The binder covers a mostly helical surface of a bacterial methyltransferase type 11 domain-containing protein, spanning the target's N-terminal stretch, a group of helices near its C-terminus and some polar residues in between. All structures here are computed, and every effect on binding is a judgment from modelling, not a measurement.

Target sequence: MVTEFKDYFSKQANDYRNYRPHYPESLFEYLAALVPDRQAAWDCATGNGQVALGLTPHFKKIYATDASKKQIIHAFHHDKINYSVAVAEKVGLGNQSIDLITVAQAVHWFNLEKFYQEVQRVSKPGGIIALWGYWYFEFPPEENHIDQISRNFFTTVVDQYWAEEIKLLLQNYQTIPFPFAELKTPLLTMETQWNMEEFLGYLTTWSAIQKLIAVQSQEPILEFSNRLVEAWGDRERKIIFQWPLHMRVGRIYSNSTTC

Starting minibinder, the first baseline: MKTLEELKELVKSSDREEVLDALFEMYEDGTIEENFSKEDLKELMLEVVDYYEKEGDEESIFDITMMLIFLISGGKSFLYYIFFKN

Predicted structure:
Amino acid sequence: MVTEFKDYFSKQANDYRNYRPHYPESLFEYLAALVPDRQAAWDCATGNGQVALGLTPHFKKIYATDASKKQIIHAFHHDKINYSVAVAEKVGLGNQSIDLITVAQAVHWFNLEKFYQEVQRVSKPGGIIALWGYWYFEFPPEENHIDQISRNFFTTVVDQYWAEEIKLLLQNYQTIPFPFAELKTPLLTMETQWNMEEFLGYLTTWSAIQKLIAVQSQEPILEFSNRLVEAWGDRERKIIFQWPLHMRVGRIYSNSTTC
Amino acid sequence: MKTLEELKELVKSSDREEVLDALFEMYEDGTIEENFSKEDLKELMLEVVDYYEKEGDEESIFDITMMLIFLISGGKSFLYYIFFKN
């Protein structure tokens, strides 16, 4: 009985991916096309290894690092992926050994100056660094009523609970220093379809929502959910959600200062 | 069995399974109901979010906070109904 109850809460991690969007194959195809040799990639702050796994069809070897041992233990296994525990600013990779460096949804937490020094050290001449994140999704135009209810909740209730570092994402990473030869990036999006319960499940994965509950209560979320019930209609109806990816992609030349 | 401060330290020193095990044991033996206020549990929840957010460990946040919300609500959490009753 206690074990069954604990098992439900312990197994939520397996369902977490159902409440998160996933990166499209076109992202990995685009990144691979930028580097002709495709010997080695470094996925920094790899988390559960989704990006590292997506790179496996395109590269001979992926080095995937994260500061969290717990994340590495639970990451996706693949023969091409070598996981290690390391901070972004100091990794055990050799000089000029890496063709592609990726950072997904994480660079706003880094000491950028130290991270970029490590990027410069490990990159082959002419290698690529790609940073990206996503922020708010877009509702389809036909769902304007749900969109209005949701945006009102986000702007008046939720937004105050985001960490300060998230503000870099809100600015599409445009305000961070990026001392590399910057490339024009394609418009890439993530897409998923959710019914009402799946959408609410996604919102509960937000740290801002968890902070709202702790500081105030569940009541604002219950009020929001009640308004959604009316607007959604059939709760099992699926709506398409889209996240534009906001990317900074640059080519890495010799370690001379260009600024 | 554990105090609030001991639980906060456990969050920093242990994986999510150990934290969940401790919370379950304290729930089952009545320690949570007898010795912890809602405000104590909310304080722990903020500690969990702040700690794991800096680590980028969203799954640990989710797992642990869902348990804490259940305890705060006495099993009547809207979020519990999304994941376990609905």
């Amino acid at each position: 009985m206690v074990t069954e109850f604990k098992d439900y809460f312990s197994k939520q991690a397996n369902d977490y991916r159902n409440y998160r969007p996933h990166y499209p194959e076109s992202l990995f195809e685009y990144l691979a096309a930028l580097v002709p040799d495709r010997q080695a990639a470094w996925d920094c702050a790899t988390g559960n290894g989704q990006v590292a796994l997506g790179l496996t069809p395109h590269f001979k070897k992926i080095y995937a690092t994260d500061a969290s041992k717990k994340q590495i233990i639970h990451a996706f296994h693949h023969d091409k992926i070598n996981y290690s525990v390391a901070v972004a600013e100091k990794v055990g990779l050799g000089n000029q050994s890496i063709d592609l460096i990726t950072v997904a949804q994480a660079v706003h937490w880094f000491n950028l100056e130290k991270f970029y020094q490590e990027v410069q050290r490990v990159s082959k001449p002419g290698g690529i660094i790609a940073l990206w994140g996503y922020w708010y999704f877009e509702f389809p135009p036909e769902e304007n009523h749900i969109d209005q209810i949701s945006r009102n909740f986000f702007t008046t209730v939720v937004d105050q609970y985001w960490a300060e570092e998230i503000k870099l994402l809100l600015q599409n990473y445009q305000t961070i220093p990026f001392p590399f030869a910057e490339l024009k990036t394609p418009l890439l999006t993530m897409e998923t379809q959710w019914n009402m319960e799946e959408f609410l499940g996604y919102l509960t994965t937000w740290s801002a929502i968890q902070k709202l509950i702790a500081v105030q209560s569940q009541e604002p979320i219950l009020e929001f959910s009640n308004r959604l019930v009316e607007a959604w209609g059939d709760r099992e109806r699926k709506i398409i959600f889209q996240w534009p990816l906001h990317m900074r992609v640059g080519r890495i030349y010799s370690n001379s200062t260009t600024c | 069995m554990k105090t609030l401060e001991e639980l906060k330290e456990l969050v920093k020193s242990s994986d999510r399974e150990e934290v969940l095990d401790a919370l379950f044991e304290m729930y089952e033996d009545g320690t949570i109901e007898e010795n912890f206020s809602k405000e104590d549990l909310k304080e722990l929840m903020l500690e969990v979010v702040d700690y794991y957010e800096k680590e980028g460990d969203e799954e640990s946040i989710f797992d642990i906070t869902m348990m804490l919300i259940f305890l705060i609500s006495g099993g009547k959490s809207f979020l519990y109904y999304i994941f376990f009753k609905n």

Mutations are always in the binder, and the residues they touch belong to the target.

## Design 1: four scattered sites

What does D15S/F24Y/F78V/N86K do, given that binder D15 touches target K70, F24 lies against F5, K6 and F9, F78 meets I221 and L222, and N86 grazes E197?

The predicted effect is negative. Y24 gains a hydrogen bond to the V2 backbone but leaves F9, S15 loses K70, and V78 keeps only L222. Reduced hydrophobic contact may contribute, as may K86 approaching the like charge of target K11.

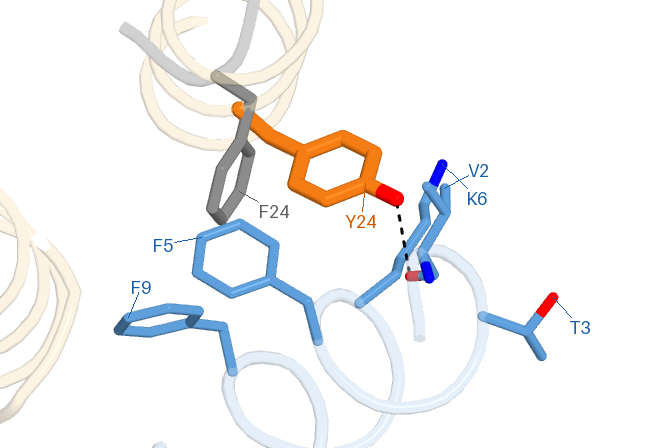
F24Y beside target V2, F5, K6 and F9, with the old side chain gray, the new one orange and target residues blue. These views use one predicted model apiece and draw its polar contacts as dashes; some don't hold up in repeat predictions, and the text doesn't count them.

## Design 2: a glycine and an aspartate

Binder G56 hydrogen-bonds to target Q71 through its backbone, and D63 only brushes F9 and A13. How does G56Q/D63L fare?

It is predicted to be advantageous and becomes the baseline. Q56 keeps the backbone bond, reaches A106 and hydrogen-bonds to W109, while L63 settles against Q12 and A13. Filling space and removing a charge beside nonpolar residues could both help.

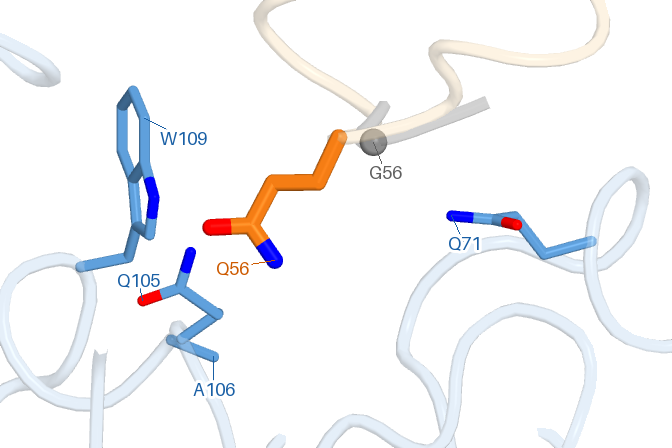
G56Q with target Q71, A106 and W109.

## Design 3: three conservative swaps

What about S14A/V49I/M67L, where binder S14 has a backbone bond to target K70, V49 skims S207 and Q210, and M67 rests on F5 and F9?

The predicted effect is positive, so all three carry forward. A14 and L67 preserve their contacts, and I49 sits against Q210 and K211. Its extra carbon may fill a gap, though it is not tested alone.

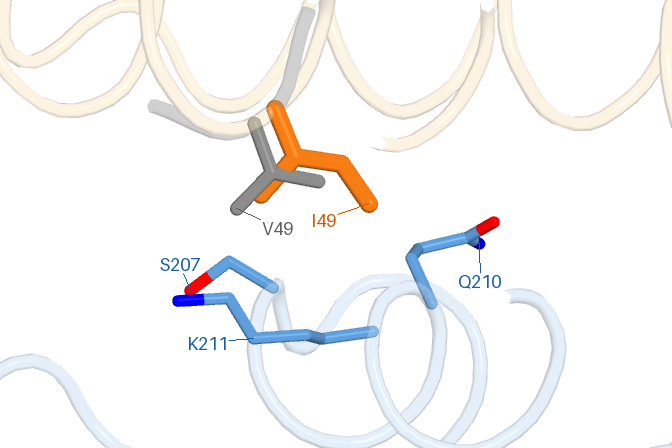
V49I with target S207, Q210 and K211.

## Design 4: around the last helix

Binder F70 touches target F5, S77 hydrogen-bonds to Q218, and L79 contacts T204 and I213. What follows from F70M/S77N/L79I?

This set is predicted to be advantageous and gives the new baseline. The binder shifts: M70 spreads over F5, Y8 and F9, I79 moves to G201, and N77 has no steady partner. Flexible methionine may suit the aromatic patch, but the shift obscures each mutation's share.

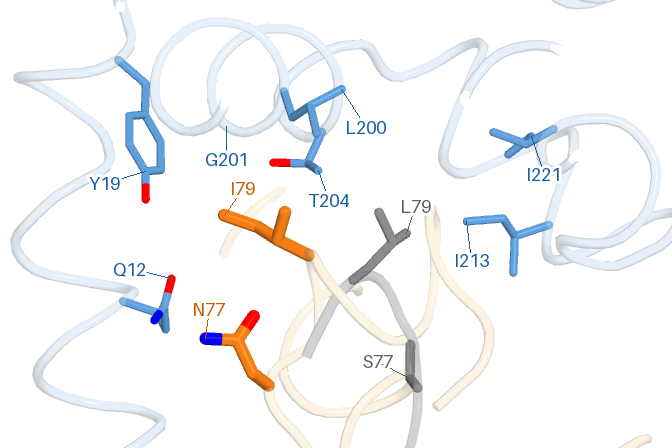
L79I and S77N with target Q12, G201, T204 and I213.

## Design 5: charges and rings

Binder R16 touches target H74 near the like-charged R17, Y52 grazes K70, E58 pairs with R20, and F83 nestles among L200, L203, T204, I221 and S225. How does R16N/Y52F/E58D/F83R compare?

It is predicted to be damaging. N16 and F52 meet K70, and D58 keeps R20. In a shifted pose, R83 forms salt bridges with target D15 and E197, which probably cannot replace the ring's hydrophobic contacts.

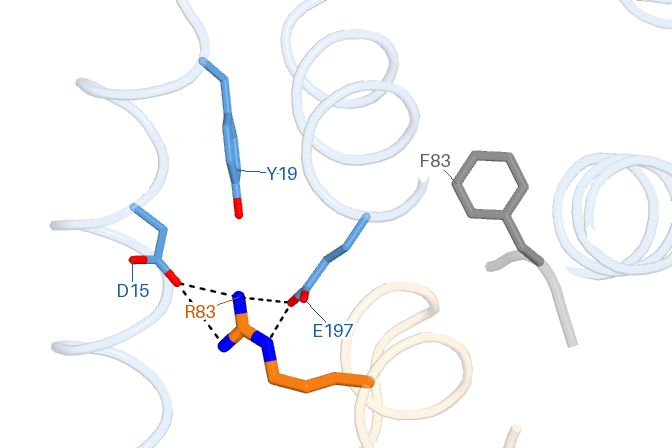
F83R with target D15, Y19 and E197, the old binder overlaid on the new pose.

## Design 6: two lysines and a shorter acid

What happens with D15K/E58D/M66K, when binder D15 hydrogen-bonds to target H74, E58 pairs with R20, and M66 touches F9, Q12 and A13?

The mutations are predicted to be tolerated, and the baseline stays. K15 moves to I73 and D58 to Y16. K66 retains F9 and Q12 and bonds to the Q12 backbone, its long carbon chain perhaps standing in for methionine.

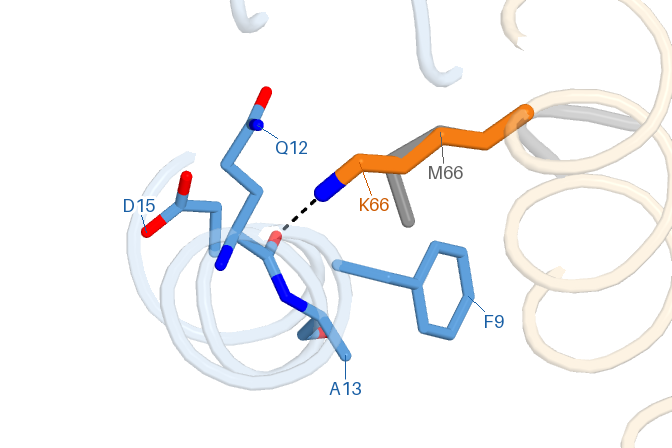
M66K with target F9, Q12 and A13.

## Design 7: the C-terminal end

Binder I82 contacts target T204 and I213, F84 meets L200, S225 and V229, and K85 lightly touches Q218 and L222. What does I82L/F84Q/K85H change?

The predicted effect is neutral, leaving the baseline in place. L82 holds T204, while Q84 and H85 find no lasting partners. The ring at 84 thus seems dispensable.

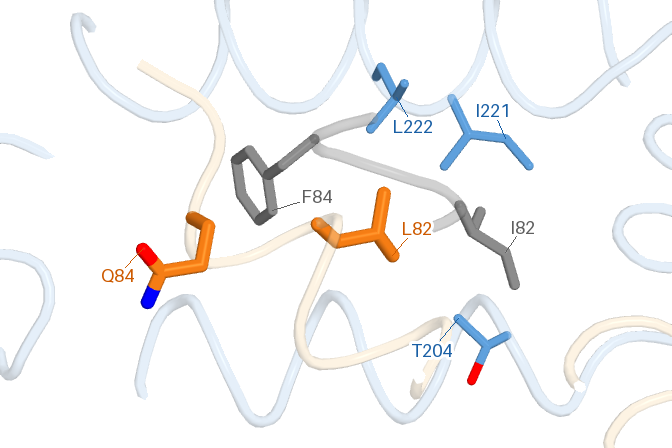
I82L and F84Q with target T204, I221 and L222, the old binder overlaid on the new pose.

## Design 8: arginines and a tryptophan

How does Y27R/E59D/I82W/K85R perform, with binder Y27 on target V2 and F5, E59 on Y16 and R17, I82 on T204 and I213, and K85 skimming Q218 and L222?

The predicted effect is negative. R27 keeps only F5, D59 trades its R17 salt bridge for a hydrogen bond to N48, and W82 leaves T204 for Q218. These losses may outweigh the new bridge from R85 to E219.

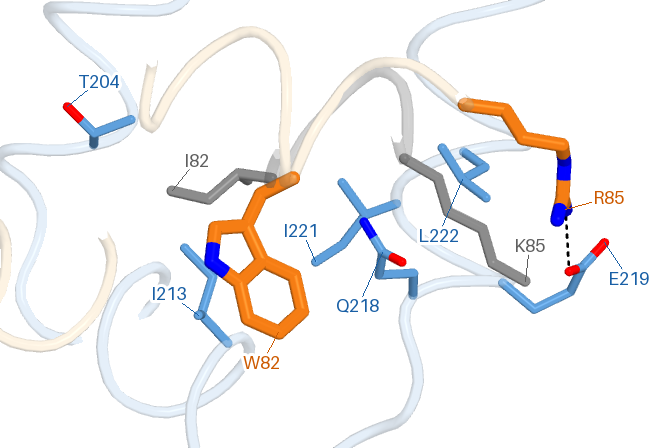
I82W and K85R with target T204, I213, Q218 and E219.

## Design 9: both ends of a helix

Binder I61 leans on target S207, and L71 on F5. What comes of I61Q/L71I?

The pair is predicted to be severely damaging. Q61 lands on Y16, I71 loses F5, and the binder shifts, giving up hydrogen bonds to K70 and H74. Isoleucine's branching near the backbone may fit poorly at 71, but neither mutation is isolated.

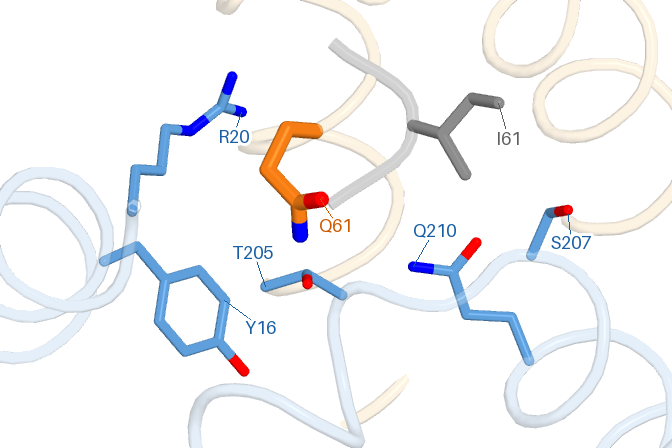
I61Q with target Y16, S207 and Q210.

## Design 10: near the N-terminus and in the last helix

Binder S13 grazes target K70, L20 touches F9, F78 meets Q12 and T204, and I79 lies on G201. What does S13F/L20I/F78L/I79N bring?

It is predicted to be damaging. F13 and I20 change little, but L78 turns to Y8, which N79 only brushes. Binder I82 and F83 also lose contacts, suggesting a less snug last helix.

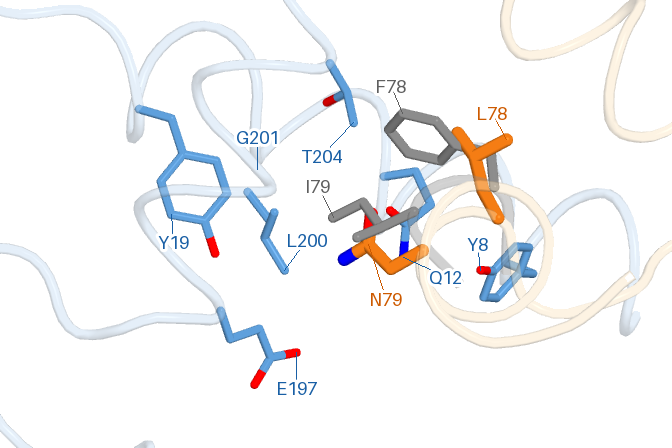
F78L and I79N with target Y8, Q12, G201 and T204.

## Design 11: two hydrophobic swaps

What about L63I/Y80M, where binder L63 touches target F9 and A13, and Y80 has no steady partner?

Both are predicted to be tolerated together, and neither is kept. I63 retains F9 and M80 stays unengaged, so the interface probably changes too little to matter.

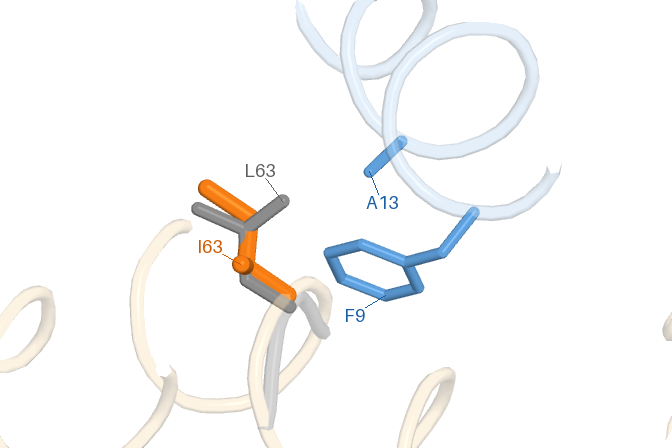
L63I with target F9 and A13.

## Design 12: neighboring tryptophans

Binder I82 touches target T204 and I213, and F83 occupies the pocket around L200, L203 and I221. How does I82W/F83W fare?

The predicted effect is negative. W83 reaches I209 and F224 and hydrogen-bonds to T204, while W82 again swaps T204 for Q218. The new contacts do not explain the result, although crowding is possible, since binder Y81 and F84 each lose contact with a partner.

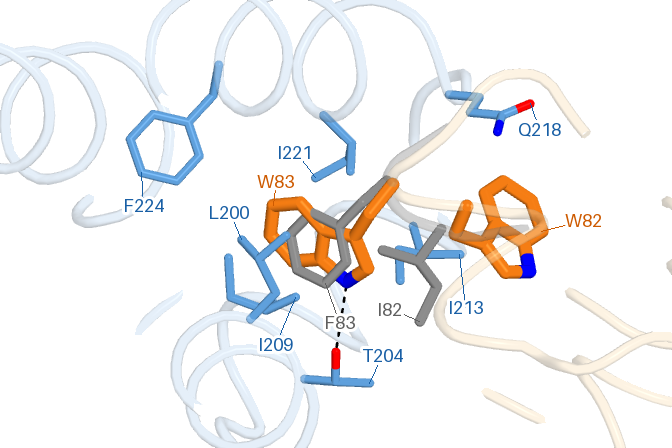
F83W and I82W with target L200, T204, I209, Q218 and F224.

## Design 13: a hydroxyl on the ring

With binder L20 on target F9, I79 on G201 and F83 in the L200 pocket, what does L20M/I79V/F83Y do?

It is predicted to be damaging. M20 keeps F9, V79 moves to Y16, and Y83 hydrogen-bonds to L200 and T204 but loses L203. The pocket may prefer a plain nonpolar ring, though other mutations accompany every substitution here.

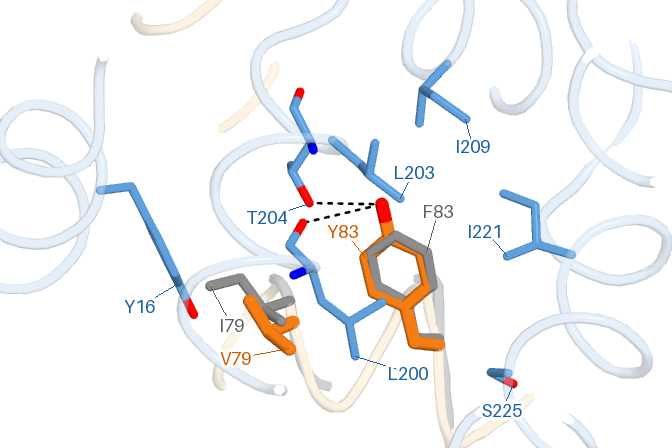
F83Y and I79V with target Y16, L200, L203 and T204.

## Design 14: position 61 in new company

Binder I61 rests on target S207, S13 grazes K70, K85 brushes Q218 and L222, and E33 has no stable contact. What results from S13T/E33K/I61Q/K85G?

The set is predicted to be advantageous and becomes the baseline. Q61 now hydrogen-bonds to S207 and Q210, while the other three barely engage the target. An amide plausibly suits this polar spot, which casts suspicion on L71I, or that particular pairing, in design 9.

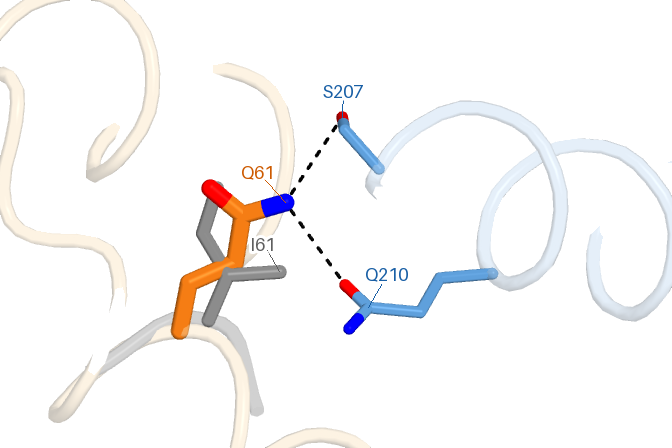
I61Q with target S207 and Q210.

## Design 15: acids and aromatics

Binder E17 skims target H74, E28 bonds to the V2 backbone, F62 spans A13, Y16, T204 and T205, and Y81 bonds to Q218. How does E17D/E28W/F62I/Y81Q compare?

The predicted effect is strongly negative. D17 and W28 lack steady contacts, Q81 holds Q218 through its backbone, and I62 keeps only A13. The pose shifts, perhaps because isoleucine cannot bridge the target's two helical regions.

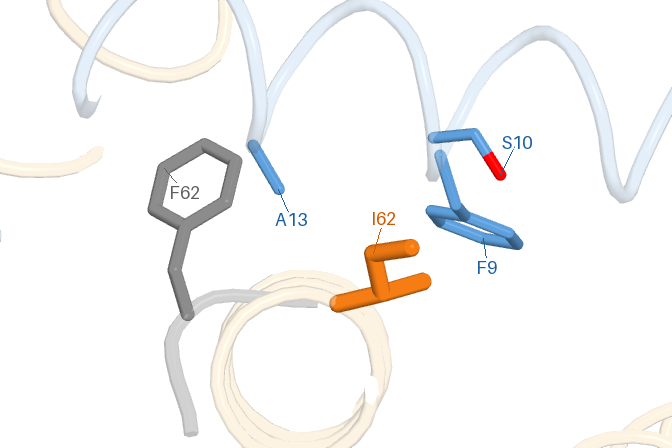
F62I with target F9, S10 and A13, the old binder overlaid on the new pose.

## Design 16: a glutamine, a methionine and a valine

What does R16Q/F62M/F78V do, given binder R16 on target H74, F62 between Y16 and T204, and F78 on Q12?

It is predicted to be highly damaging. Q16 disengages, V78 makes only glancing contacts, and M62 retreats to F9. Hydrogen bonds to K70 and H74 disappear, as in design 15, pointing to the shared loss of F62 as a likely cause.

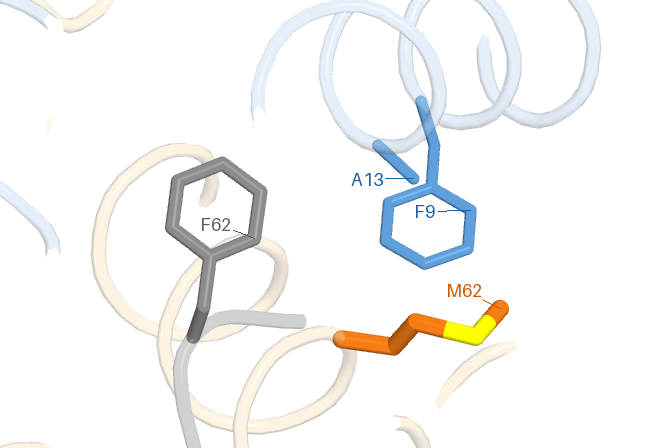
F62M with target F9 and A13, the old binder overlaid on the new pose.

## What the target asks of a binder

Design 14 is the best overall, combining G56Q/D63L, S14A/V49I/M67L, F70M/S77N/L79I and S13T/E33K/I61Q/K85G. It is predicted to bind far better than the start, with a confidently modelled interface.

Final sequence: MKTLEELKELVKTADREEVLDALFEMYEDGTIKENFSKEDLKELMLEVIDYYEKEQDEESQFLITMLLIMLISGGKNFIYYIFFGN

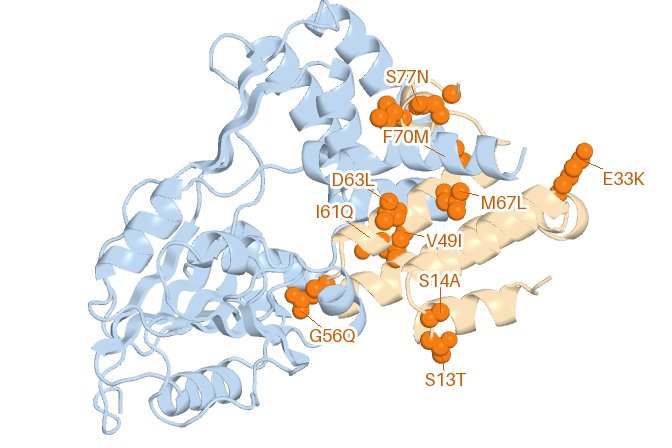
The final complex, with the target pale blue, the binder pale orange and side chains that differ from the start as orange spheres.

The predictions favor phenylalanine at binder 62, bridging target Y16 and T204, and at 83, in the pocket lined by L200, L203 and I221. They favor hydrophobic cover for target F5 and F9 from binder F24, L67, M70 and L71, with F78, I79 and an aliphatic residue at 82 seating the last helix.

On the polar surface, they favor glutamines at binder 56 and 61, facing target W109 and S207/Q210, with I49 against K211 and intact backbone bonds to K70. Binder positions 66, 80, 84 and 85 appear more forgiving.

The changes to avoid, by these predictions, are losing the ring at 62, shrinking 78 or 79, tryptophan at 82, and charge or extra bulk at 83, even when new polar bonds form. Because mutations always come in groups, each of these preferences remains an inference.